# Designing an antibody Fv against a RelE/ParE family toxin

The target is a bacterial type II toxin-antitoxin system toxin of the RelE/ParE family.

Target sequence: MKVEYHPAVEKELREIIKYYNGCAAGLGSDFLVEFEKQVASIISNPFLWVEIEKGVRRTLLRRFPYVIYFRIVNPGLLRITVVKHQRRHPRFGRR

Starting heavy (HC) and light (LC) variable domains, each numbered sequentially: VH: QVQLQQSGTELKKPGASVKISCKATGYTDDNYAMEWIKQRPGHGLEWIGEIFQSNGPTNYNENFKGKATFTANTSSNTVYMQLSSLTSEDSAVYYCARFDEEDGSEYWGQGTLVTVSA VL: DIVMTQSQKFMSTSVGDRVSVTCKASQNIDGDLAWYQEKPGQSPKTLIYSAKYRASGVPDRFTGSASGTDFTLTITNVQSEDLAEYFCQQVYDMTATFGGGTKLEIK

This is the structural model for those sequences.
């Protein structure tokens, strides 16, 4: 299973990591570790999470109040489309 | 659905500290943040910060760093906010709240009145 | 910080009227805005999330809309129980800033 990231996700990750590093040294790295761990879980069984909307699935991080949104583009390709705080409603229809 | 029950009214002297609680009951969700909000007459609502689960990160509004400290007890679904070095500016109603992604609602506790007077 | 401005601190209306409460963000917030109602003696209650979606149990006479950084809560067929203060809050970034509030009085 190949993974691609929507360009917006890189910006979202940088902003989140910068924010948490401002809160405490190393906290942004902890966020990135949890994010990568959750992406690995998606790759291992992307169908574990039900669709919330046509083609869109989501998973929660365990240690941070953040959500990863993703699509299974085809049998060999997974796209990470959004990473956002739980209170934000994503606009993922174009992603 | 989820109900948030806060501890009762507190009357304190300047320089003291106070610890107020917020217990979640009813509906159990994984992976949620509990927020704290301050309301003073004439000053509107101020977001104090959030704690994610009992062992997750805390996030404080800059204006409340050093004033507010969040802790939690996982086994009782209870979060706490401690306010230190109380002054009259800390006299307010304090709410806990949490967002429920499924219904789009913010659920608020009943509020805890803290009064600081000499 | 993202500043949320509710320019009208007080508004007065009558039962059956249409009223609009406004809120302006100091920057783009991607529609990450909530509206709350605080009735006298009660805790705040969510009316609208994500700028335009009604929370569970909220009457359809409450609607939210957005144009750029301008957000509007519209109440049609105003009822006497709509006597409240209305707040917006941005949830776009971690500061989660509230607007100053608008008190709605019913004649």
């Amino acid at each position: 299973m190949k993974v691609e990231y929507h360009p917006a996700v890189e910006k979202e990750l940088r902003e989140i990591i910068k924010y948490y590093n401002g809160c405490a040294a190393g906290l942004g790295s902890d966020f990135l570790v949890e994010f990568e761990k959750q992406v690995a879980s998606i790759i291992s069984n992307p169908f574990l999470w039900v669709e919330i909307e046509k083609g869109v699935r989501r998973t929660l991080l365990r240690r941070f109040p953040y959500v990863i949104y993703f699509r299974i583009v085809n049998p060999g390709l997974l796209r990470i489309t959004v990473v956002k705080h739980q209170r934000r409603h994503p606009r993922f229809g174009r992603r | 659905q989820v109900q948030l029950q806060q501890s009762g009214t507190e009357l304190k002297k300047p320089g003291a500290s106070v610890k107020i609680s917020c217990k979640a009951t009813g509906y159990t969700d994984d992976n949620y943040a509990m927020e704290w909000i301050k309301q003073r007459p004439g000053h509107g609502l101020e977001w104090i910060g959030e704690i994610f689960q009992s062992n997750g990160p805390t996030n404080y509004n800059e204006n409340f760093k050093g004033k507010a400290t969040f802790t939690a007890n996982t086994s009782s679904n209870t979060v706490y906010m401690q306010l230190s070095s109380l002054t009259s500016e800390d006299s307010a109603v304090y709410y806990c709240a949490r967002f429920d992604e499924e219904d789009g609602s913010e659920y608020w506790g009943q509020g805890t009145l803290v009064t600081v007077s000499a | 910080d993202i500043v949320m401005t509710q320019s009208q601190k007080f508004m007065s209306t009558s039962v059956g009227d249409r009223v609009s409460v406004t809120c302006k963000a100091s920057q783009n917030i991607d529609g990450d805005l909530a509206w709350y109602q605080e009735k006298p003696g009660q805790s705040p209650k969510t009316l609208i999330y994500s700028a335009k979606y009604r929370a569970s149990g909220v009457p359809d006479r409450f609607t939210g809309s957005a144009s750029g950084t301008d957000f509007t809560l519209t109440i049609t067929n105003v009822q006497s129980e709509d006597l409240a203060e209305y707040f917006c809050q941005q949830v776009y970034d971690m500061t989660a800033t509230f607007g100053g509030g608008t008190k709605l009085e019913i004649k």

All structures and binding effects described here are computed, and none has been tested experimentally.

Candidate 1. Given the mutation of LC methionine 94 to phenylalanine in CDR-L3, the model expects essentially unaltered binding. Neither the starting design nor this variant settles reliably on the target, so there are no contacts to compare. The starting design remains the parent, on which the next candidate is built.

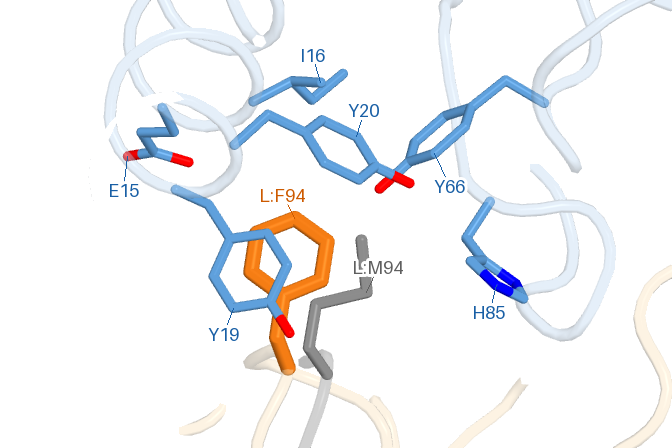
LC methionine 94 to phenylalanine near target Ile16, Tyr19 and His85, with the old side chain gray, the new one orange and target residues blue. Each close-up shows one of several predicted models, with close polar atoms joined by dashes; the text follows the consensus of the predictions, so the two can differ.

Candidate 2. After mutating HC asparagine 31 to glutamine (CDR-H1), HC phenylalanine 99 to tyrosine (CDR-H3) and LC glycine 31 to aspartate (CDR-L1), predicted binding improves. A defined complex now emerges. HC Gln31 rests against target Leu60 and hydrogen-bonds to the backbone of Leu60 and Leu61, while its own backbone bonds to target Gln86. HC Tyr99 lies against target Gln86 and Arg87, and LC Asp31 grazes target Arg91. The credit cannot be divided, and all three mutations pass into the new parent.

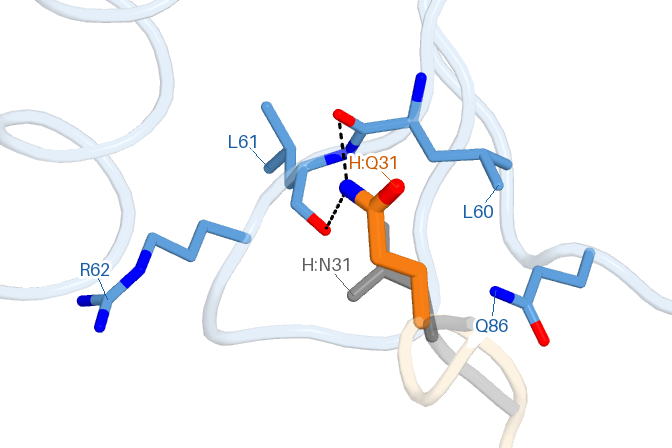
HC asparagine 31 to glutamine, with target Leu60, Leu61, Arg62 and Gln86.

Candidate 3. The LC methionine 94 to phenylalanine variant of this parent looks like a better binder in the model. Methionine contacts target Tyr19 and His85, whereas phenylalanine contacts Tyr19 and Ile16, a hydrophobic helical patch that plausibly suits an aromatic ring. The mutation is kept. Its neutrality in candidate 1 suggests that it helps only once the Fv has a settled position.

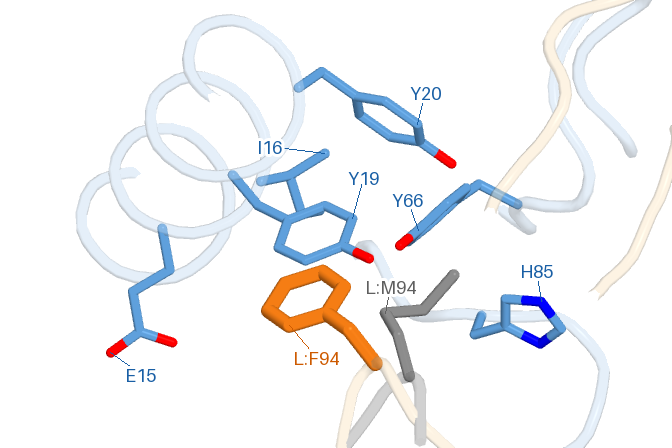
LC methionine 94 to phenylalanine, with target Ile16, Tyr19 and His85.

Candidate 4. Mutating LC aspartate 31 to tyrosine, LC tyrosine 92 to arginine (CDR-L3) and LC phenylalanine 94 to alanine signals a possible affinity loss. LC Tyr31 touches target Arg91 but forfeits the salt bridge that aspartate makes in the parent. LC Arg92 puts a positive charge beside target Arg88, where tyrosine had packed. LC Ala94 keeps target Tyr19 and gains a backbone hydrogen bond to Arg87, but no longer reaches Ile16. HC Tyr99 also loses a hydrogen bond to target His89. Any of these losses could contribute, and the parent stands.

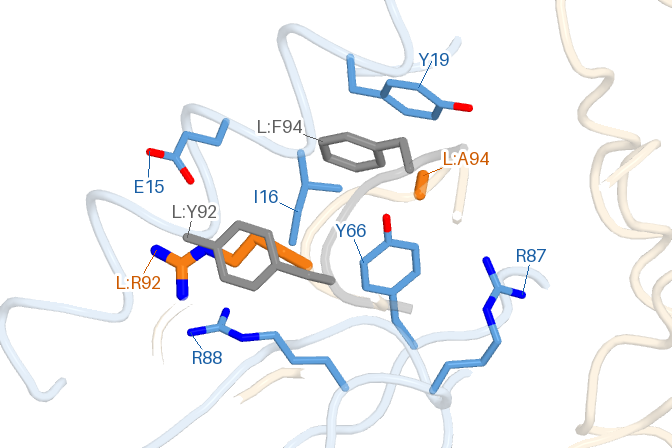
LC phenylalanine 94 to alanine and tyrosine 92 to arginine, with target Ile16, Tyr19, Arg87 and Arg88.

Candidate 5. Given HC glutamate 50 to aspartate, phenylalanine 52 to asparagine and glycine 56 to asparagine, all in CDR-H2, the model expects greatly diminished binding. No reliable complex forms. In the parent, HC Glu50 hydrogen-bonds to target His85 and pairs with Arg87, HC Phe52 covers the target loop from Arg62 to Pro65, and HC Gly56 brushes target Arg63. A shorter acid may fall short of its partners, and asparagine offers little hydrophobic surface, but the effects cannot be separated. The candidate is discarded.

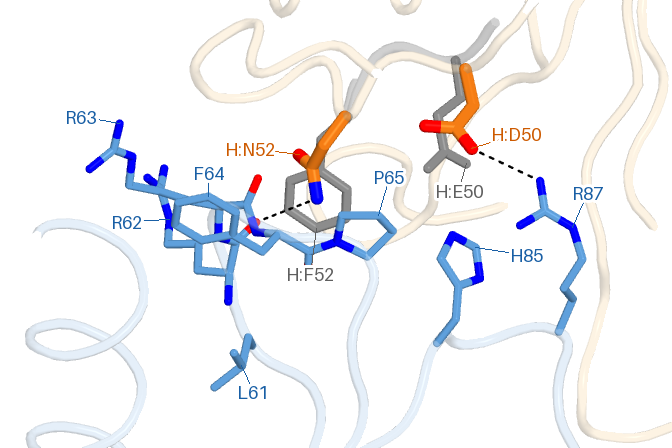
HC phenylalanine 52 to asparagine and glutamate 50 to aspartate, with target Arg62 to Pro65, His85 and Arg87.

Candidate 6. After LC aspartate 32 to glutamate in CDR-L1, predicted binding is about the same. Both acids lie against target Arg88 and form a salt bridge with it, so either length appears to serve. LC Ser50, Val91 and Tyr92 lose their packing against target His89, Arg87 and Arg88, respectively, with little net effect. The parent keeps aspartate.

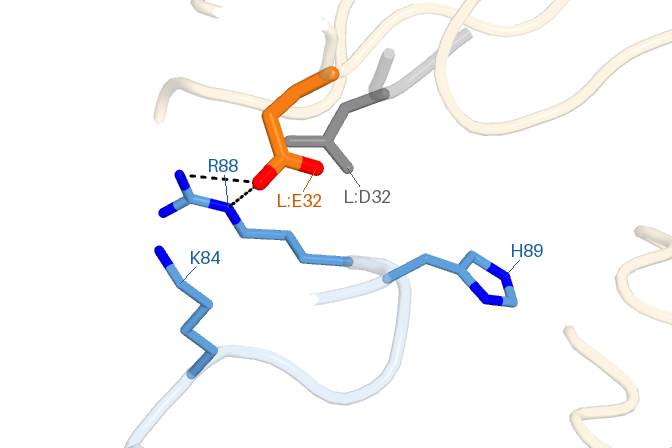
LC aspartate 32 to glutamate, with target Lys84, Arg88 and His89.

Candidate 7. The HC phenylalanine 52 to tryptophan variant looks like a worse binder than the parent in the model. Tryptophan covers the same target residues, Arg62 to Pro65, and adds a hydrogen bond to the Arg62 backbone. However, HC Gln31 loses its packing on target Leu60 and its backbone bond to Gln86. The larger ring may disturb neighboring CDR-H1, costing more than it adds. It is not kept.

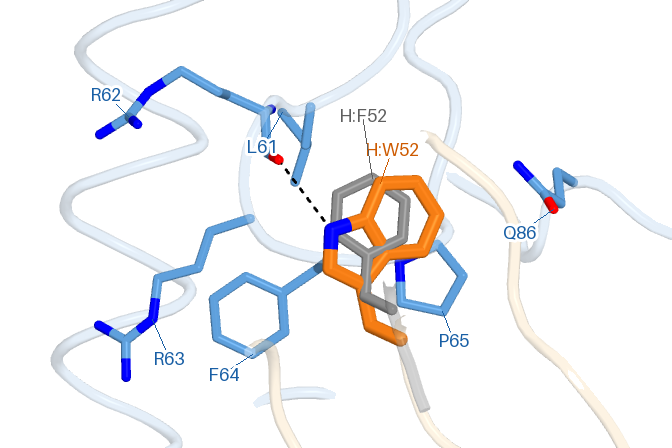
HC phenylalanine 52 to tryptophan, with target Arg62 to Pro65 and Gln86.

Candidate 8. Mutating HC tyrosine 32 to lysine in CDR-H1 probably leaves predicted affinity about where it was. Tyrosine packs against target Gln86, which lysine only skims, and HC Glu101 loses its salt bridge to target Arg58. Neither interaction seems decisive here. The parent is unchanged.

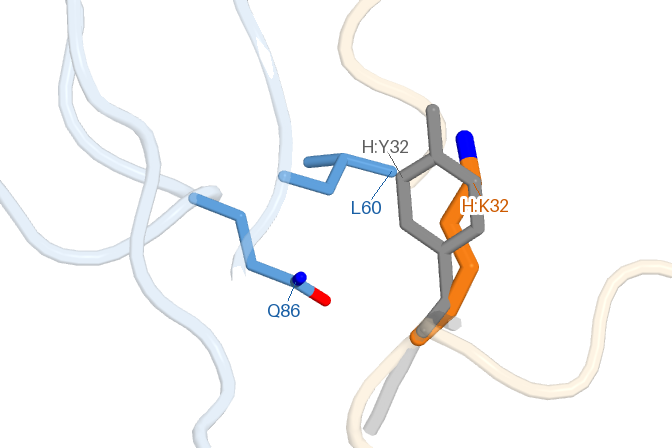
HC tyrosine 32 to lysine, with target Leu60 and Gln86.

Candidate 9. Given HC phenylalanine 52 to methionine, the model expects greatly improved binding. Methionine retains target Arg63, Phe64 and Pro65 but gives up Arg62, so the contacts alone do not explain the gain. A slender, flexible hydrophobic chain may fit this loop better than a rigid ring, consistent with the result for tryptophan. This candidate becomes the parent.

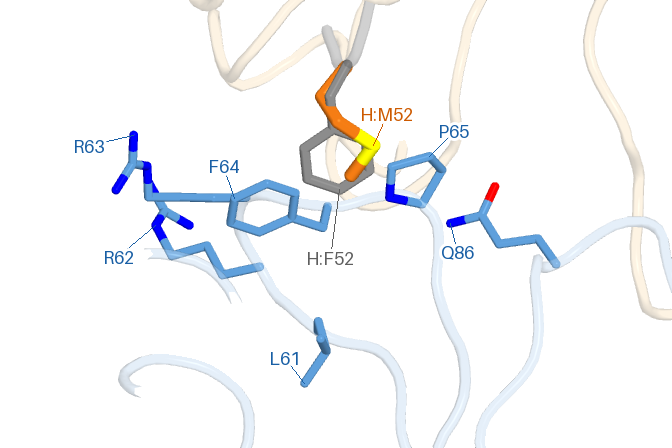
HC phenylalanine 52 to methionine, with target Arg62, Arg63, Phe64 and Pro65.

Candidate 10. After HC alanine 33 to threonine and glutamate 35 to tryptophan, both in CDR-H1, together with HC methionine 52 to tryptophan, predicted binding falls sharply. Like alanine, HC Thr33 contacts target Pro65 and Gln86, and it adds a hydrogen bond to Arg87. HC Trp35 replaces a salt bridge to target Arg87 with packing, while HC Trp52 again bonds to the target Arg62 backbone. Elsewhere, HC Glu106 pairs with target Arg87 and HC Pro57 meets target Tyr20, but HC Tyr32, LC Val91 and LC Phe94 lose target Leu60, Arg87 and Ile16, respectively. The added bulk probably shifts the interface, though only Trp52 has been tested alone. The parent is retained.

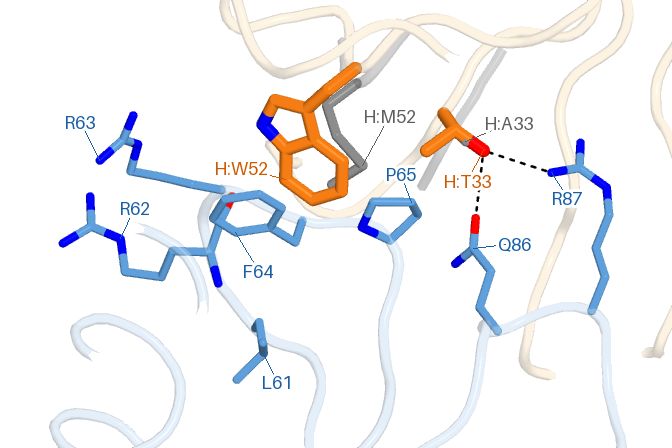
HC methionine 52 to tryptophan and alanine 33 to threonine, with target Arg62 to Pro65, Gln86 and Arg87.

Candidate 11. The variant with HC proline 57 to glutamate (CDR-H2), HC tyrosine 99 to phenylalanine and LC tyrosine 92 to glycine looks like a far worse binder in the model. It finds no dependable position on the target. In the parent, HC Pro57 touches target Leu27, Arg63 and Phe64, a partly hydrophobic site that may disfavor a charge. Phenylalanine at HC 99 lacks the hydroxyl for tyrosine's hydrogen bond to target His89, and glycine at LC 92 removes the ring that lay against target Arg88. No single cause is isolated, and none of the mutations is kept.

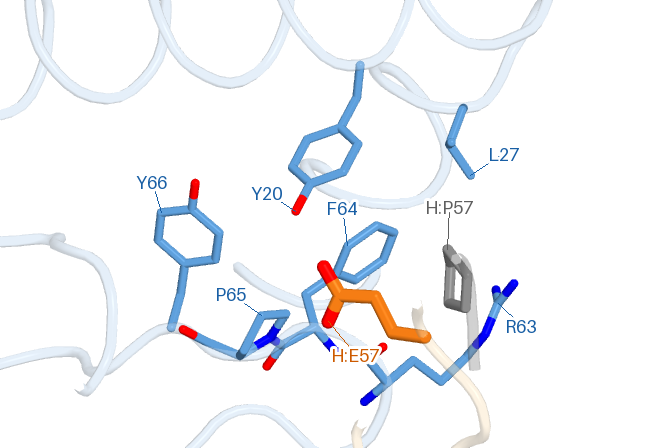
HC proline 57 to glutamate, overlaid on the parent's pose, with target Leu27, Arg63 and Phe64.

Candidate 12. Mutating HC glutamine 31 to alanine, HC glutamate 35 to proline and LC tyrosine 92 to phenylalanine signals a possible drop in affinity. HC Ala31 keeps target Leu60 and Gln86 and touches Arg62, but cannot make glutamine's hydrogen bond to the Leu60 backbone. HC Pro35 abandons the salt bridge to target Arg87, and LC Phe92 scarcely reaches target Arg88. HC Asp29 gains a salt bridge to target Arg62, while HC Glu50 and LC Phe94 lose packing on target His85 and Ile16. The losses seem to outweigh the gains, and the parent stands.

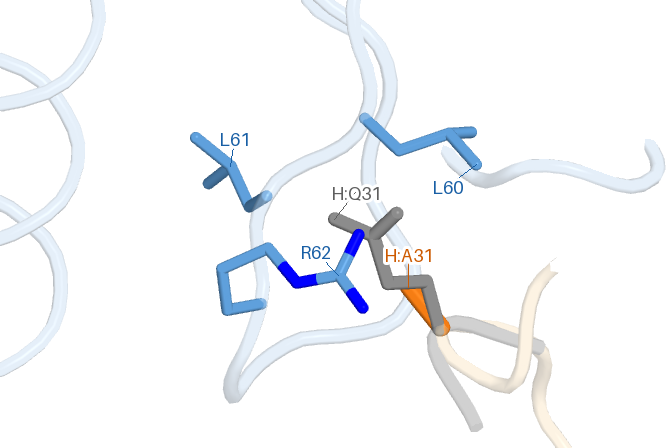
HC glutamine 31 to alanine, with target Leu60, Leu61 and Arg62.

Candidate 13. Given LC threonine 95 to asparagine in CDR-L3, the model expects diminished binding. Threonine only grazes target Tyr19, and asparagine makes no lasting contact. So small a difference hardly explains the result, although the branched threonine may help shape the loop carrying LC Phe94. Threonine stays.

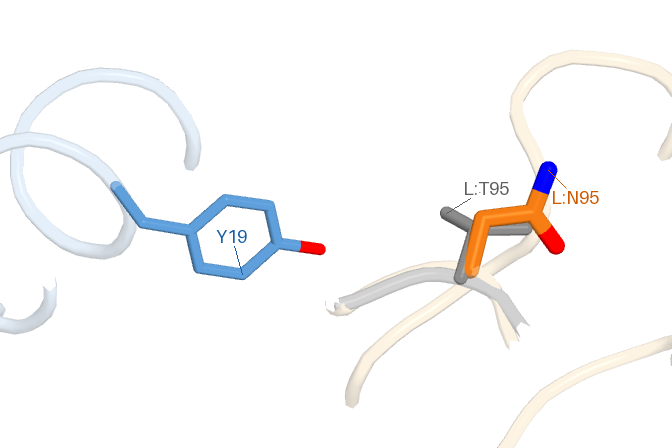
LC threonine 95 to asparagine, with target Tyr19.

Candidate 14. After HC proline 57 to valine, with HC glutamate 101 to leucine and glutamate 102 to asparagine in CDR-H3, predicted binding improves. HC Val57 keeps only target Phe64 of proline's partners. HC Leu101 gives up the salt bridge to target Arg58 but still lies against that residue and also reaches Val67. HC Asn102 hydrogen-bonds to target Arg58, whereas glutamate had no steady partner. Hydrophobic packing beside a neutral hydrogen bond may suit these target strands, although no mutation is tested separately. All three enter the new parent.

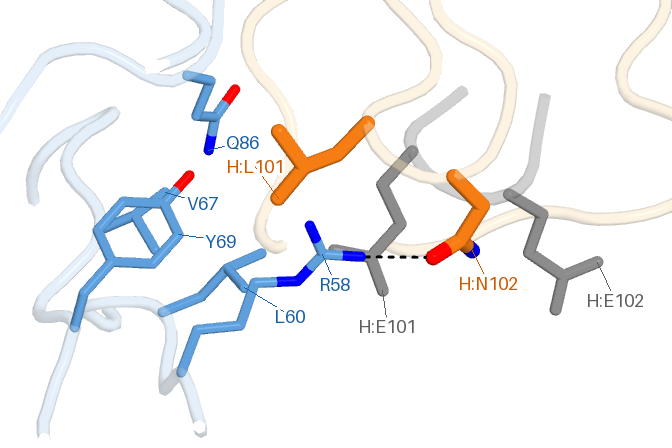
HC glutamate 101 to leucine and glutamate 102 to asparagine, with target Arg58, Leu60, Val67 and Tyr69.

Candidate 15. The variant with HC leucine 101 to aspartate, LC aspartate 31 to tyrosine and LC phenylalanine 94 to serine looks like a far worse binder in the model. HC Asp101 restores a salt bridge to target Arg58 but loses Val67. LC Tyr31 trades the salt bridge to target Arg91 for packing, and LC Ser94 keeps target Tyr19 without reaching Ile16. The LC losses echo candidate 4, though again their shares are unknown. The mutations are dropped.

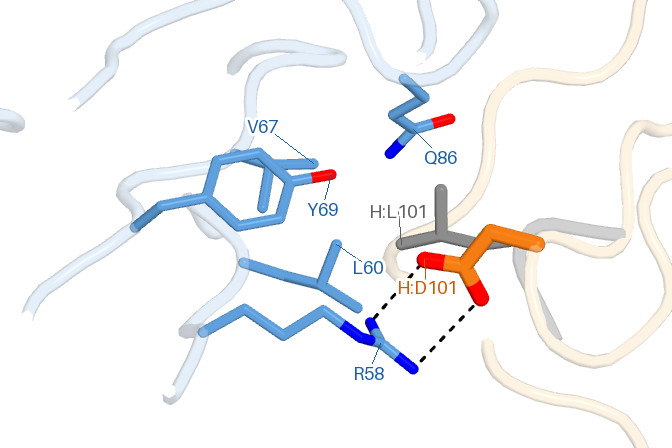
HC leucine 101 to aspartate, with target Arg58, Leu60 and Val67.

Candidate 14 is the best design overall, with a confidently modeled interface and far better predicted binding than the start. It carries HC Gln31, Met52, Val57, Tyr99, Leu101 and Asn102, together with LC Asp31 and Phe94.

Final sequences: VH: QVQLQQSGTELKKPGASVKISCKATGYTDDQYAMEWIKQRPGHGLEWIGEIMQSNGVTNYNENFKGKATFTANTSSNTVYMQLSSLTSEDSAVYYCARYDLNDGSEYWGQGTLVTVSA VL: DIVMTQSQKFMSTSVGDRVSVTCKASQNIDDDLAWYQEKPGQSPKTLIYSAKYRASGVPDRFTGSASGTDFTLTITNVQSEDLAEYFCQQVYDFTATFGGGTKLEIK

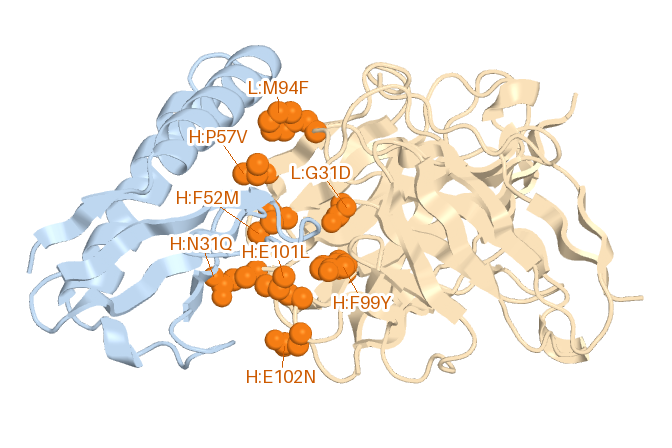
The final complex, with the target pale blue, the Fv pale orange and side chains that differ from the start as orange spheres.

The predictions favor a binder that meets the target's basic loop with acids: HC Glu35 and Glu50 at Arg87, either aspartate or glutamate at LC 32 for Arg88, and LC Asp31 at Arg91. HC Tyr99 and LC Tyr92 pack along the same loop, while HC Gln31 hydrogen-bonds to the target backbone at Leu60. Most of these preferences are inferred from combined mutations.

The clearest predicted gains, each from a single mutation, are hydrophobic: flexible methionine at HC 52 against target Arg63 to Pro65, and phenylalanine at LC 94 against target Ile16 and Tyr19. At target Arg58 and Val67, the favored design offers HC Leu101 and Asn102 in place of acids, so not every arginine needs a salt bridge.

The predictions argue against tryptophan at HC 52 and asparagine at LC 95. More tentatively, they disfavor small residues at LC 94, a positive charge facing target Arg88, and removing the acids that pair with target Arg87 and Arg91.